The target is a protein kinase from Caulobacteraceae.

Target sequence: MITQPTSIELIESVIRFIEERAAPQLKDRDAFHARVAVNALAAIKREIAGGAAAEDAQTARMAELLGHDGDWAALNTELCGKIRDGEISPTDPALLAHLKASIIDQVRIDQPQYAGLKTLAG

Starting minibinder: SPSRAEEVFARAYLALNSGDPEAMERALRALERLAEEIEDEDDEEEAEILVQYLKAKLNFRRRNPGFQ

The predicted pose of the binder on its target:
Amino acid sequence: MITQPTSIELIESVIRFIEERAAPQLKDRDAFHARVAVNALAAIKREIAGGAAAEDAQTARMAELLGHDGDWAALNTELCGKIRDGEISPTDPALLAHLKASIIDQVRIDQPQYAGLKTLAG
Amino acid sequence: SPSRAEEVFARAYLALNSGDPEAMERALRALERLAEEIEDEDDEEEAEILVQYLKAKLNFRRRNPGFQ
């Protein structure tokens, strides 16, 4: 199906190059900065990987809230418009559940070791 | 009829989803005021988590203004 490397595959290739080939030839501050670069790329990889799964779940919830299918961008635009126009209350329980789940998705991407995740996720 | 706590939490979640720094600052202040009144242990912990996450998002923007 996919005939070109995904962003995740590209990031993994760069990480592998740095860890296996570049970083061993560096010393002191440069070796430290190479490790920082790898950590930054790993965080981006987590964002992309978790973002795809989160996007699918978010899309499904928005489709249910709005009563029809659509892609993430179209549904999100419509949802925001309805909140702004007062057609959906900002405290609607289904809307709040959707927004909270979306923030939990983002926290898992940003800070996967955050202890508060257990409390948020309930 | 949502409670005051539910409205404050809803606004915090909306602000975080929008990414609007001004909305996030308003939500942070509202959460800090709510925390002084919260008696429910789960609500207090949720408020604390949201306060910490809002502060982290806002502090990152202050240190990296070109990043948005």

Every structure and binding outcome here is a computed prediction, and none has been checked by experiment.

## Mutant 1: p.Asn17Tyr

Asn17 sits in the binder's first helix. The starting design cannot be placed on the target with confidence, so there are no contacts to assign to it.

The binder bearing p.Asn17Tyr is predicted to stick far better than the starting design. Tyr17 hydrogen-bonds to target Asn76 and His98 and packs against both, as well as Leu99 and Ser102. A large ring with a polar tip probably suits this partly greasy, partly polar site and anchors the helix. This mutant becomes the template, the design on which further changes are made.

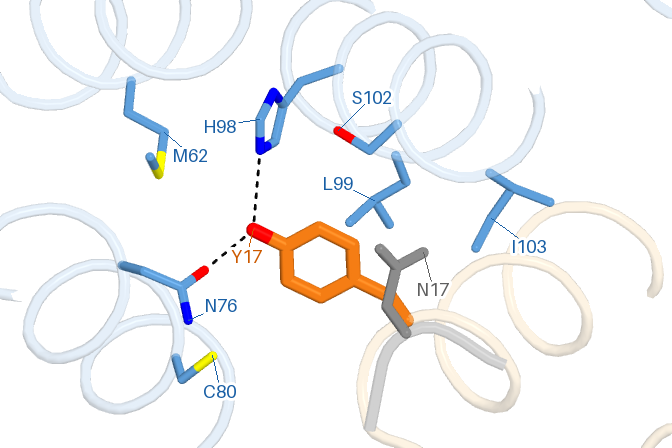
p.Asn17Tyr beside target Asn76, His98, Leu99 and Ser102, with the old side chain in gray, the new one in orange and target residues in blue. Here and below, any dashes link polar atoms that lie close in one sampled model; the text goes by what most predictions agree on, which may be fewer bonds.

## Mutant 2: p.Leu16Ala

The neighboring binder residue, Leu16, rests against target Ile103.

When p.Leu16Ala is introduced, the modelled complex is much weaker. Ala16 still reaches Ile103, but binder Leu14 loses target Pro90, and binder Tyr53 and Lys57 lose their hydrogen bond and salt bridge to target Asp110. Leucine's bulk may help seat the first and third helices together. The template stays.

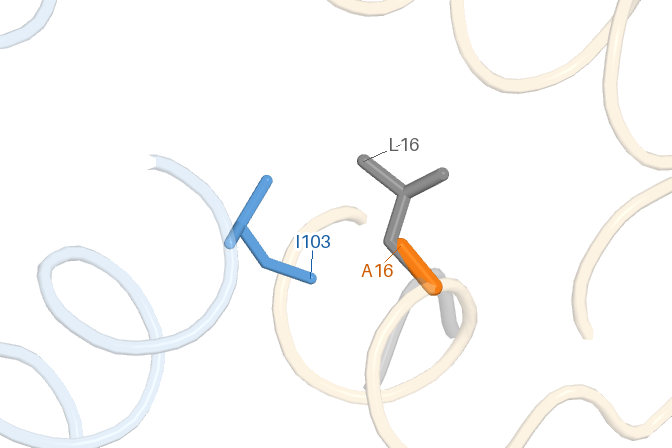
p.Leu16Ala and target Ile103.

## Mutant 3: p.Ala10Ile

Ala10, in the binder's first helix, lies against Thr91 in a target loop.

The predicted verdict on p.Ala10Ile is a large loss. Ile10 meets target Leu96 instead, and the pose shifts. Binder Tyr17 picks up target Leu79 and Cys80, and binder Phe60 picks up target Pro5, but binder Arg11, Tyr13 and Tyr53 lose target Pro90, Leu96 and Ile103, respectively. There seems to be too little room for a branched side chain, and the change is dropped.

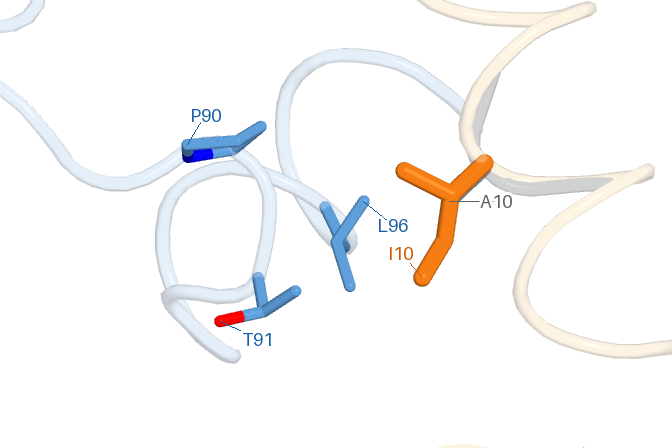
p.Ala10Ile with target Pro90, Thr91 and Leu96, the old binder laid onto the new pose.

## Mutant 4: p.Glu45Gln and p.Lys57Glu

Both positions are in the binder's third helix. Glu45 packs against and hydrogen-bonds to target Thr119, while Lys57 forms a salt bridge with target Asp110.

This binder is expected to hold the target far less well than the template. Gln45 only grazes Thr119, and Glu57 puts a negative charge next to Asp110. Turning attraction into repulsion is a plausible cause, though the two changes cannot be separated. Neither is kept.

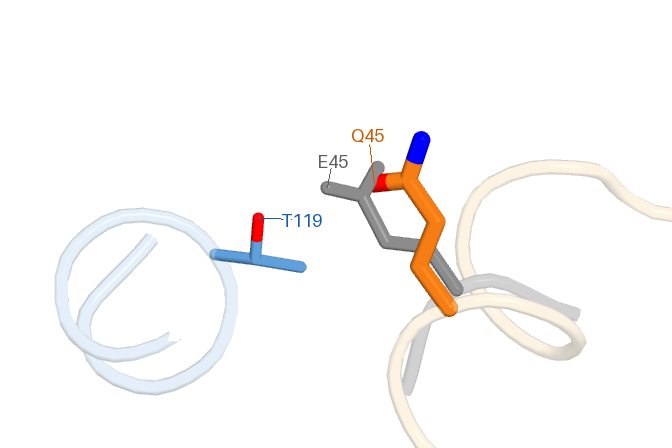
p.Glu45Gln and target Thr119.

## Mutant 5: p.Pro2Gln

Pro2, in the loop at the binder's N-terminus, touches target Thr91.

With p.Pro2Gln in place, the computed complex is weaker. Gln2 finds no lasting partner. The compact, rigid proline ring probably settles against the target loop more readily than a flexible polar chain, so the template keeps it.

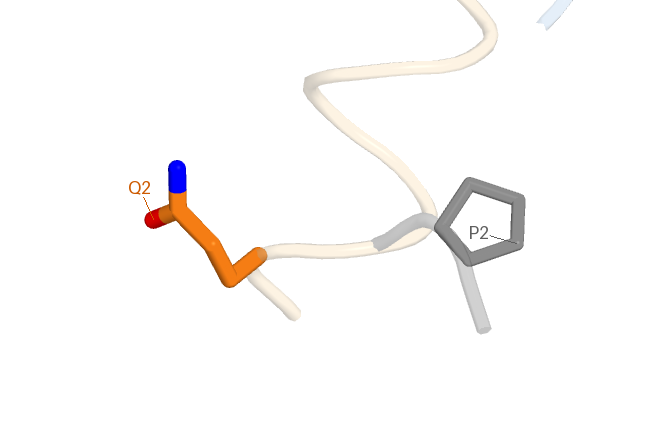
p.Pro2Gln, with the old binder laid onto the new pose and no target residue near enough to draw.

## Mutant 6: p.Arg11Ile and p.Tyr13Leu

In the binder's first helix, Arg11 leans on target Pro90, and Tyr13 spreads across target Leu96, Lys100 and Ile103.

The pair comes out as a large predicted loss, and the binder no longer docks in any reliable way. Leucine may be unable to replace the broad face of the aromatic ring, but losing Arg11 could matter too. Both changes are discarded.

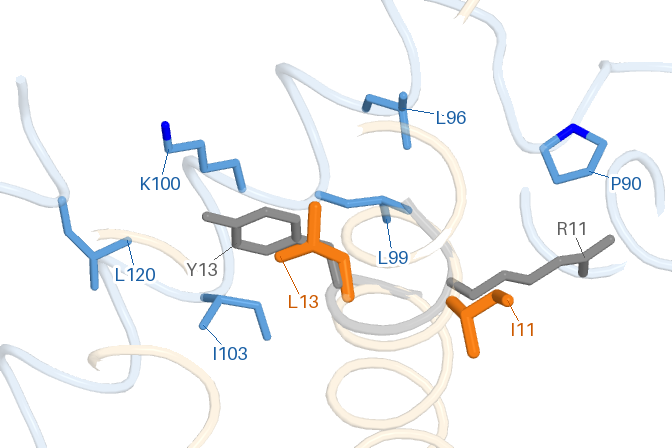
p.Tyr13Leu and p.Arg11Ile with target Pro90, Leu96, Lys100 and Ile103.

## Mutant 7: p.Leu16Ile

Binder Leu16, which contacts target Ile103, is now exchanged for its isomer.

The binder carrying p.Leu16Ile is predicted to stick far worse than the template. Ile16 still touches Ile103, yet binder Leu14 loses target Pro90, binder Tyr53 loses target Ile103, and the salt bridge from binder Lys57 to target Asp110 goes. As with alanine, the local contact survives while others suffer, suggesting that leucine's shape matters beyond its hydrophobicity. Leu16 stays.

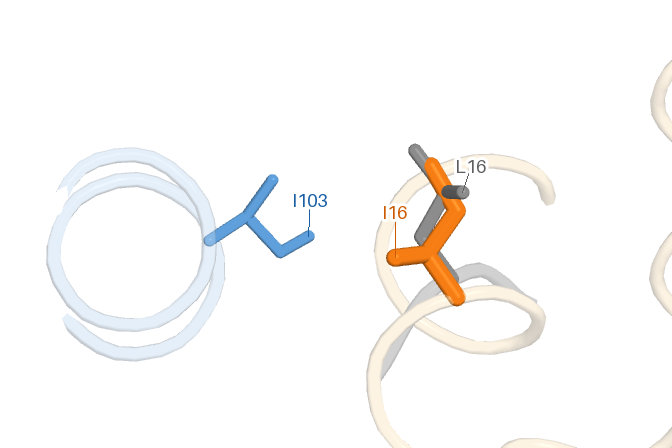
p.Leu16Ile and target Ile103.

## Mutant 8: p.Glu6Asn and p.Arg11Lys

Glu6, early in the binder's first helix, only brushes target Thr91. Binder Arg11 packs against target Pro90.

When both changes are introduced, the modelled complex is weaker. Neither new residue keeps a stable contact, binder Pro2 leaves Thr91, and binder Lys57 loses its bridge to target Asp110. Lysine preserves the charge but lacks arginine's flat guanidinium group, which may fit better against proline, though Asn6 could share the blame. The template is unchanged.

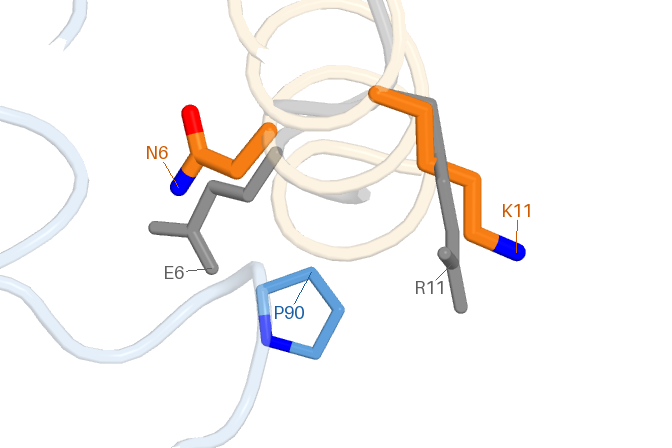
p.Glu6Asn and p.Arg11Lys with target Pro90.

## Mutant 9: p.Leu54Ile and p.Ala56Ser

In the binder's third helix, Leu54 has no consistent contact with the target, and Ala56 just skims target Gln111.

The computed verdict is a gain. Ile54 also stays out of the interface, while Ser56 hydrogen-bonds to Gln111. Adding a small hydroxyl beside an amide is the visible explanation, although an internal effect of Ile54 cannot be excluded. Both changes enter the template.

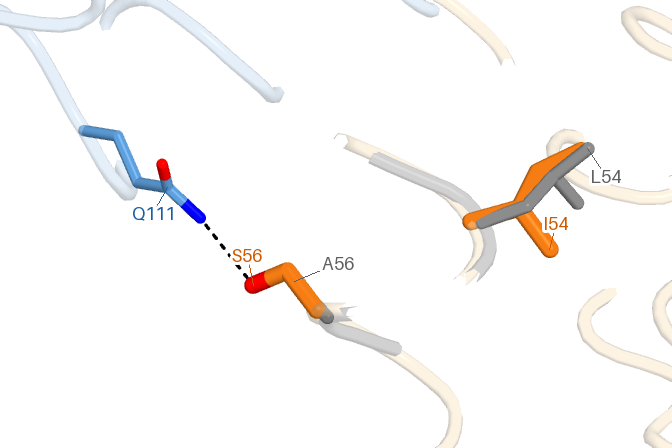
p.Ala56Ser and p.Leu54Ile with target Gln111.

## Mutant 10: p.Tyr17Phe and p.Glu46Ala

Binder Tyr17 hydrogen-bonds to target Asn76 and His98. Glu46, in the binder's third helix, forms a salt bridge with target Lys100.

The double mutant is expected to bind far more poorly than the template. Phe17 packs against target Asn76, Cys80, Leu99 and Ser102 without the hydrogen bonds, and Ala46 loses the salt bridge. Binder Leu50 gains target Leu120, but binder Ala10 and Leu14 lose target Thr91 and Pro90. Either missing polar interaction, or both, could be responsible, and neither change is kept.

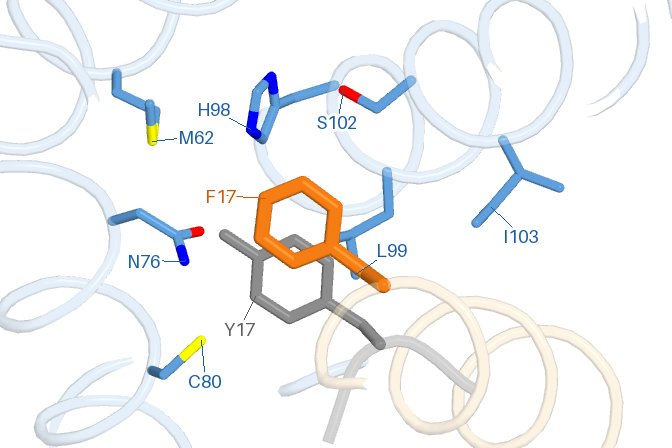
p.Tyr17Phe among target Asn76, Cys80, His98, Leu99 and Ser102.

## Mutant 11: p.Glu6Tyr

Binder Glu6 makes only glancing contact with target Thr91.

With p.Glu6Tyr, the predicted complex is about as tight as before. Tyr6 hydrogen-bonds to the backbone of Thr91 and packs against that residue and target Leu96, which binder Ala10 now reaches too. However, binder Pro2 loses Thr91, and binder Ala10 and Leu14 lose target Pro90. The new contacts appear merely to replace old ones, so the template stands.

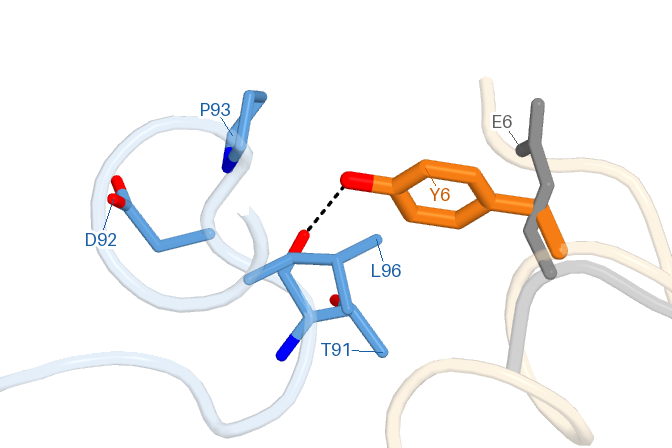
p.Glu6Tyr with target Thr91, Asp92, Pro93 and Leu96.

## Mutant 12: p.Phe9Leu and p.Ile49Ala

Phe9, in the binder's first helix, has no regular target partner. Ile49, in its third helix, packs against target Tyr114, Gly116, Thr119 and Leu120, with a backbone hydrogen bond to Tyr114.

This pair is a predicted gain. Leu9 remains out of contact, and Ala49 keeps the backbone bond and the packing against Thr119 and Leu120. Binder Leu50 now reaches Leu120, Gln52 packs against target Tyr114, and Tyr53 makes a backbone hydrogen bond to it. The smaller residue at 49 may let the helix settle closer, though Leu9 could contribute indirectly. Both changes are carried forward.

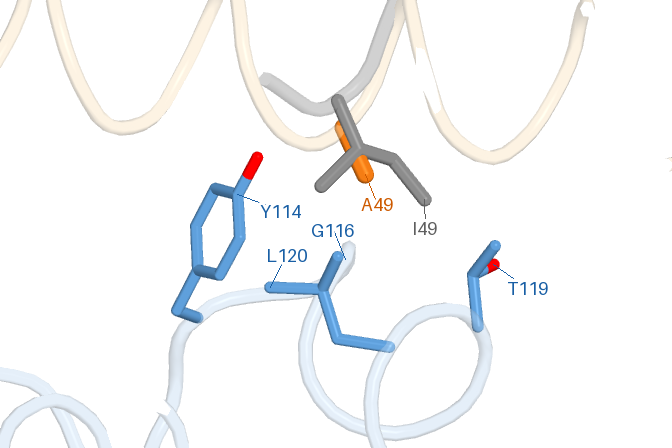
p.Ile49Ala with target Tyr114, Gly116, Thr119 and Leu120.

## Mutant 13: p.Glu7Arg and p.Asn59Glu

Glu7, in the binder's first helix, rests on target Thr91. Asn59, in its third helix, makes no lasting target contact.

The binder bearing both is predicted to stick about as well as the template. Arg7 only brushes Thr91, and Glu59 finds no partner. Binder Arg11 loses target Pro90 and binder Phe67 loses target Val36 at no evident cost, suggesting these contacts are peripheral. The changes are not adopted.

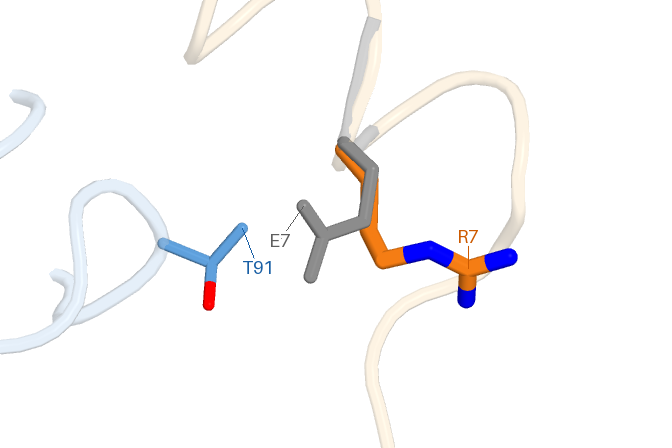
p.Glu7Arg and target Thr91.

## Mutant 14: p.Leu16Gln and p.Tyr53His

Binder Leu16 touches target Ile103. Tyr53, in the binder's third helix, packs against target Val107, Gln111 and Tyr114, hydrogen-bonds to Asp110, and makes a backbone bond to Tyr114.

When these changes are introduced, the modelled complex is much weaker and has no trustworthy pose. Glutamine puts a polar group on a greasy patch, and histidine lacks tyrosine's reach. Position 16 has already proved sensitive, so the cost of His53 itself is unknown. Both are dropped.

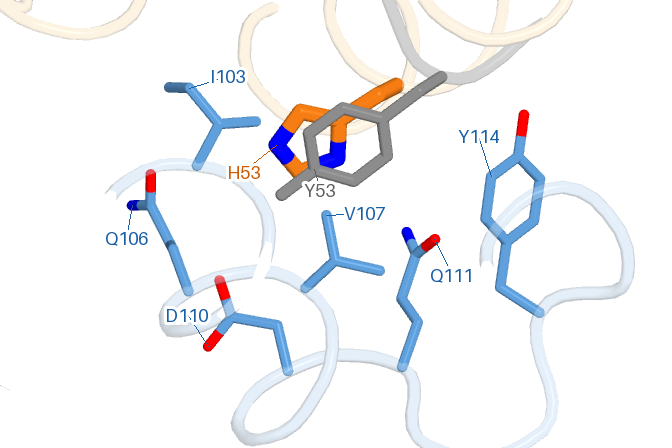
p.Tyr53His with target Val107, Asp110, Gln111 and Tyr114.

## Mutant 15: p.Ala10Gly and p.Tyr17Leu

In the current template, binder Ala10 nestles among target Pro90, Thr91 and Leu96. Binder Tyr17 hydrogen-bonds to target Asn76 and His98.

The computed verdict is a large loss. Gly10 hardly touches its neighbors, and Leu17 packs against target Leu99, Ser102 and Ile103 without hydrogen bonds. Binder Glu6 and Tyr13 gain packing, but binder Arg11 and Leu14 lose target Pro90. Both changes plausibly loosen the first helix's grip, and glycine also tends to destabilize helices. Neither is kept.

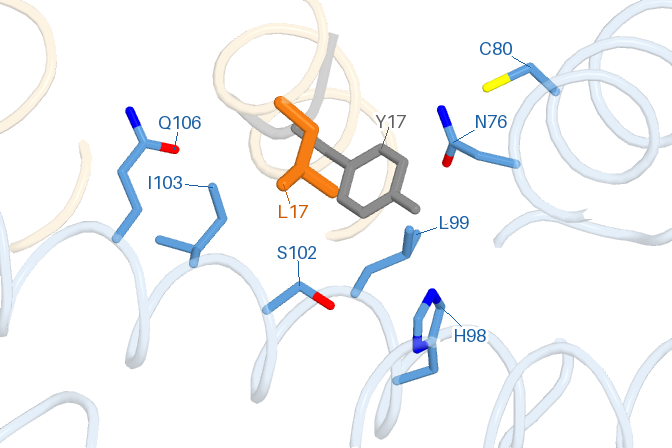
p.Tyr17Leu with target Asn76, His98, Leu99, Ser102 and Ile103.

## Mutant 16: p.Tyr13Arg and p.Phe67Trp

Binder Tyr13 covers target Leu96, Lys100 and Ile103. Phe67, in the binder's C-terminal loop, touches target Val36.

This binder is expected to stick far worse than the template. Arg13 keeps Lys100 and Ile103 and hydrogen-bonds to the backbone of target Leu120, but it leaves Leu96 and brings a positive charge close to Lys100. Binder Glu46 loses its salt bridge to that lysine, and Trp67 only grazes Val36. Repulsion is a likely cause, though it is not isolated. The template stays.

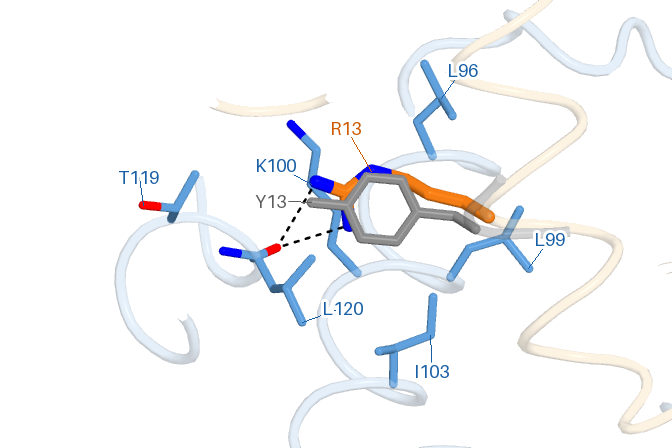
p.Tyr13Arg with target Leu96, Lys100, Ile103 and Leu120.

## Mutant 17: p.Tyr17Ala

Binder Tyr17, which packs against target Asn76, His98, Leu99 and Ser102 and hydrogen-bonds to the first two, is now changed alone.

With p.Tyr17Ala, the predicted complex is much weaker. Ala17 scarcely reaches target Leu99 and Ile103, and binder Leu14 loses target Pro90. This single change supports tyrosine's role as an anchor, without separating the ring's share from the hydroxyl's. Tyr17 stays.

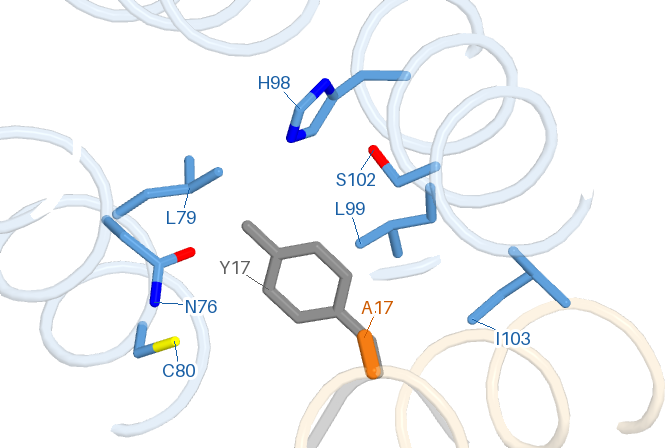
p.Tyr17Ala with target Asn76, His98, Leu99, Ser102 and Ile103.

## Mutant 18: p.Tyr13Phe and p.Phe60Tyr

Binder Tyr13 lies across target Leu96, Lys100 and Ile103. Phe60, in the binder's third helix, packs against target Val36.

The predicted verdict is neutral. Phe13 keeps the same partners and adds target Leu120, while Tyr60 loses steady contact with the target. Unless the effects cancel, the hydroxyl at 13 seems dispensable. An aromatic ring may be what counts, since the leucine and arginine mutants both fared badly, albeit with second changes. The template is retained.

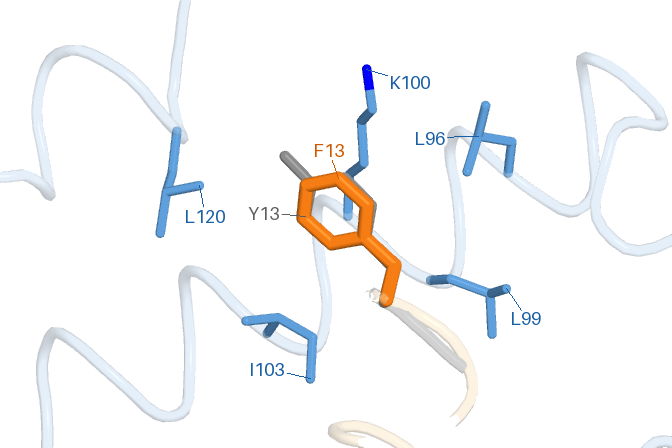
p.Tyr13Phe with target Leu96, Lys100, Ile103 and Leu120.

## Mutant 19: p.Tyr17Ala and p.Ser56Ala

Binder Tyr17 hydrogen-bonds to target Asn76 and His98, and binder Ser56 to target Gln111.

The binder bearing both changes is predicted to stick far worse than the template. Both alanines make only faint contact, those hydrogen bonds vanish, and binder Ala10 loses target Pro90. Since p.Tyr17Ala causes a large loss alone, this says little about Ser56. Neither change is kept.

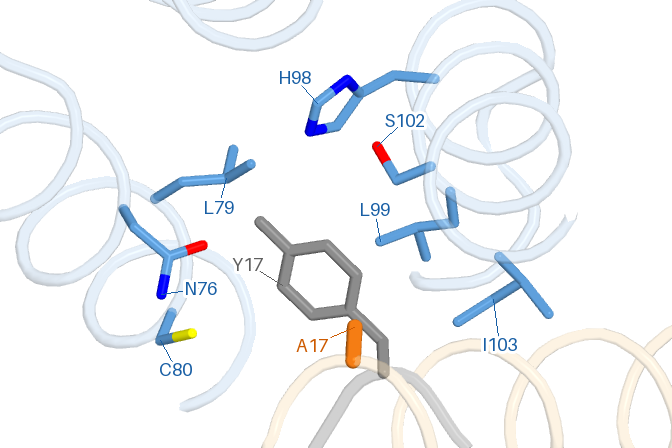
p.Tyr17Ala near target Asn76, His98, Leu99 and Ile103.

## What the predictions favor

The best design overall is mutant 12, which carries p.Phe9Leu, p.Asn17Tyr, p.Ile49Ala, p.Leu54Ile and p.Ala56Ser. It has a confidently modelled interface and is predicted to bind far better than the starting design.

Final sequence: SPSRAEEVLARAYLALYSGDPEAMERALRALERLAEEIEDEDDEEEAEALVQYIKSKLNFRRRNPGFQ

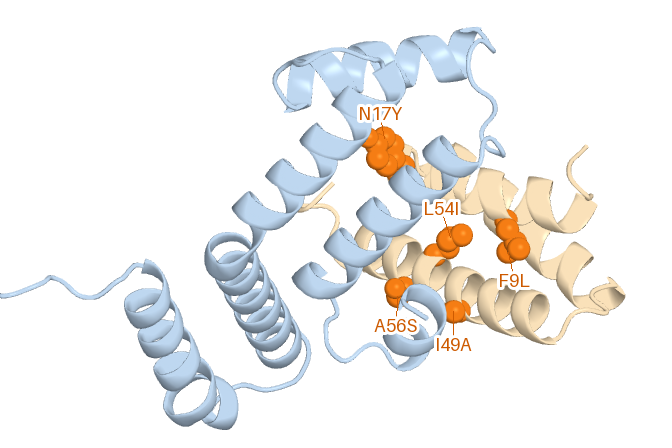
The final complex, with the target in pale blue, the binder in pale orange and the side chains that differ from the start as orange spheres.

On the binder's first helix, the predictions most clearly favor tyrosine at 17, whose ring packs against target Leu99 and Ser102 while it hydrogen-bonds to target Asn76 and His98. They also favor leucine at 16 against target Ile103 and a small alanine at 10 beside target Pro90, Thr91 and Leu96. An aromatic ring at 13 appears to suit target Leu96, Lys100 and Ile103, and Pro2 helps at the edge.

On the third helix, the evidence comes from paired changes and is less certain. The favored arrangement has binder Glu46 opposite target Lys100, binder Lys57 opposite target Asp110, and binder Tyr53 reaching target Val107, Asp110 and Tyr114. A small residue at 49 and a serine at 56, facing target Gln111, complete it.

The predictions argue against replacing Tyr17, reshaping Leu16 even conservatively, crowding position 10, or placing like charges beside target Lys100 or Asp110.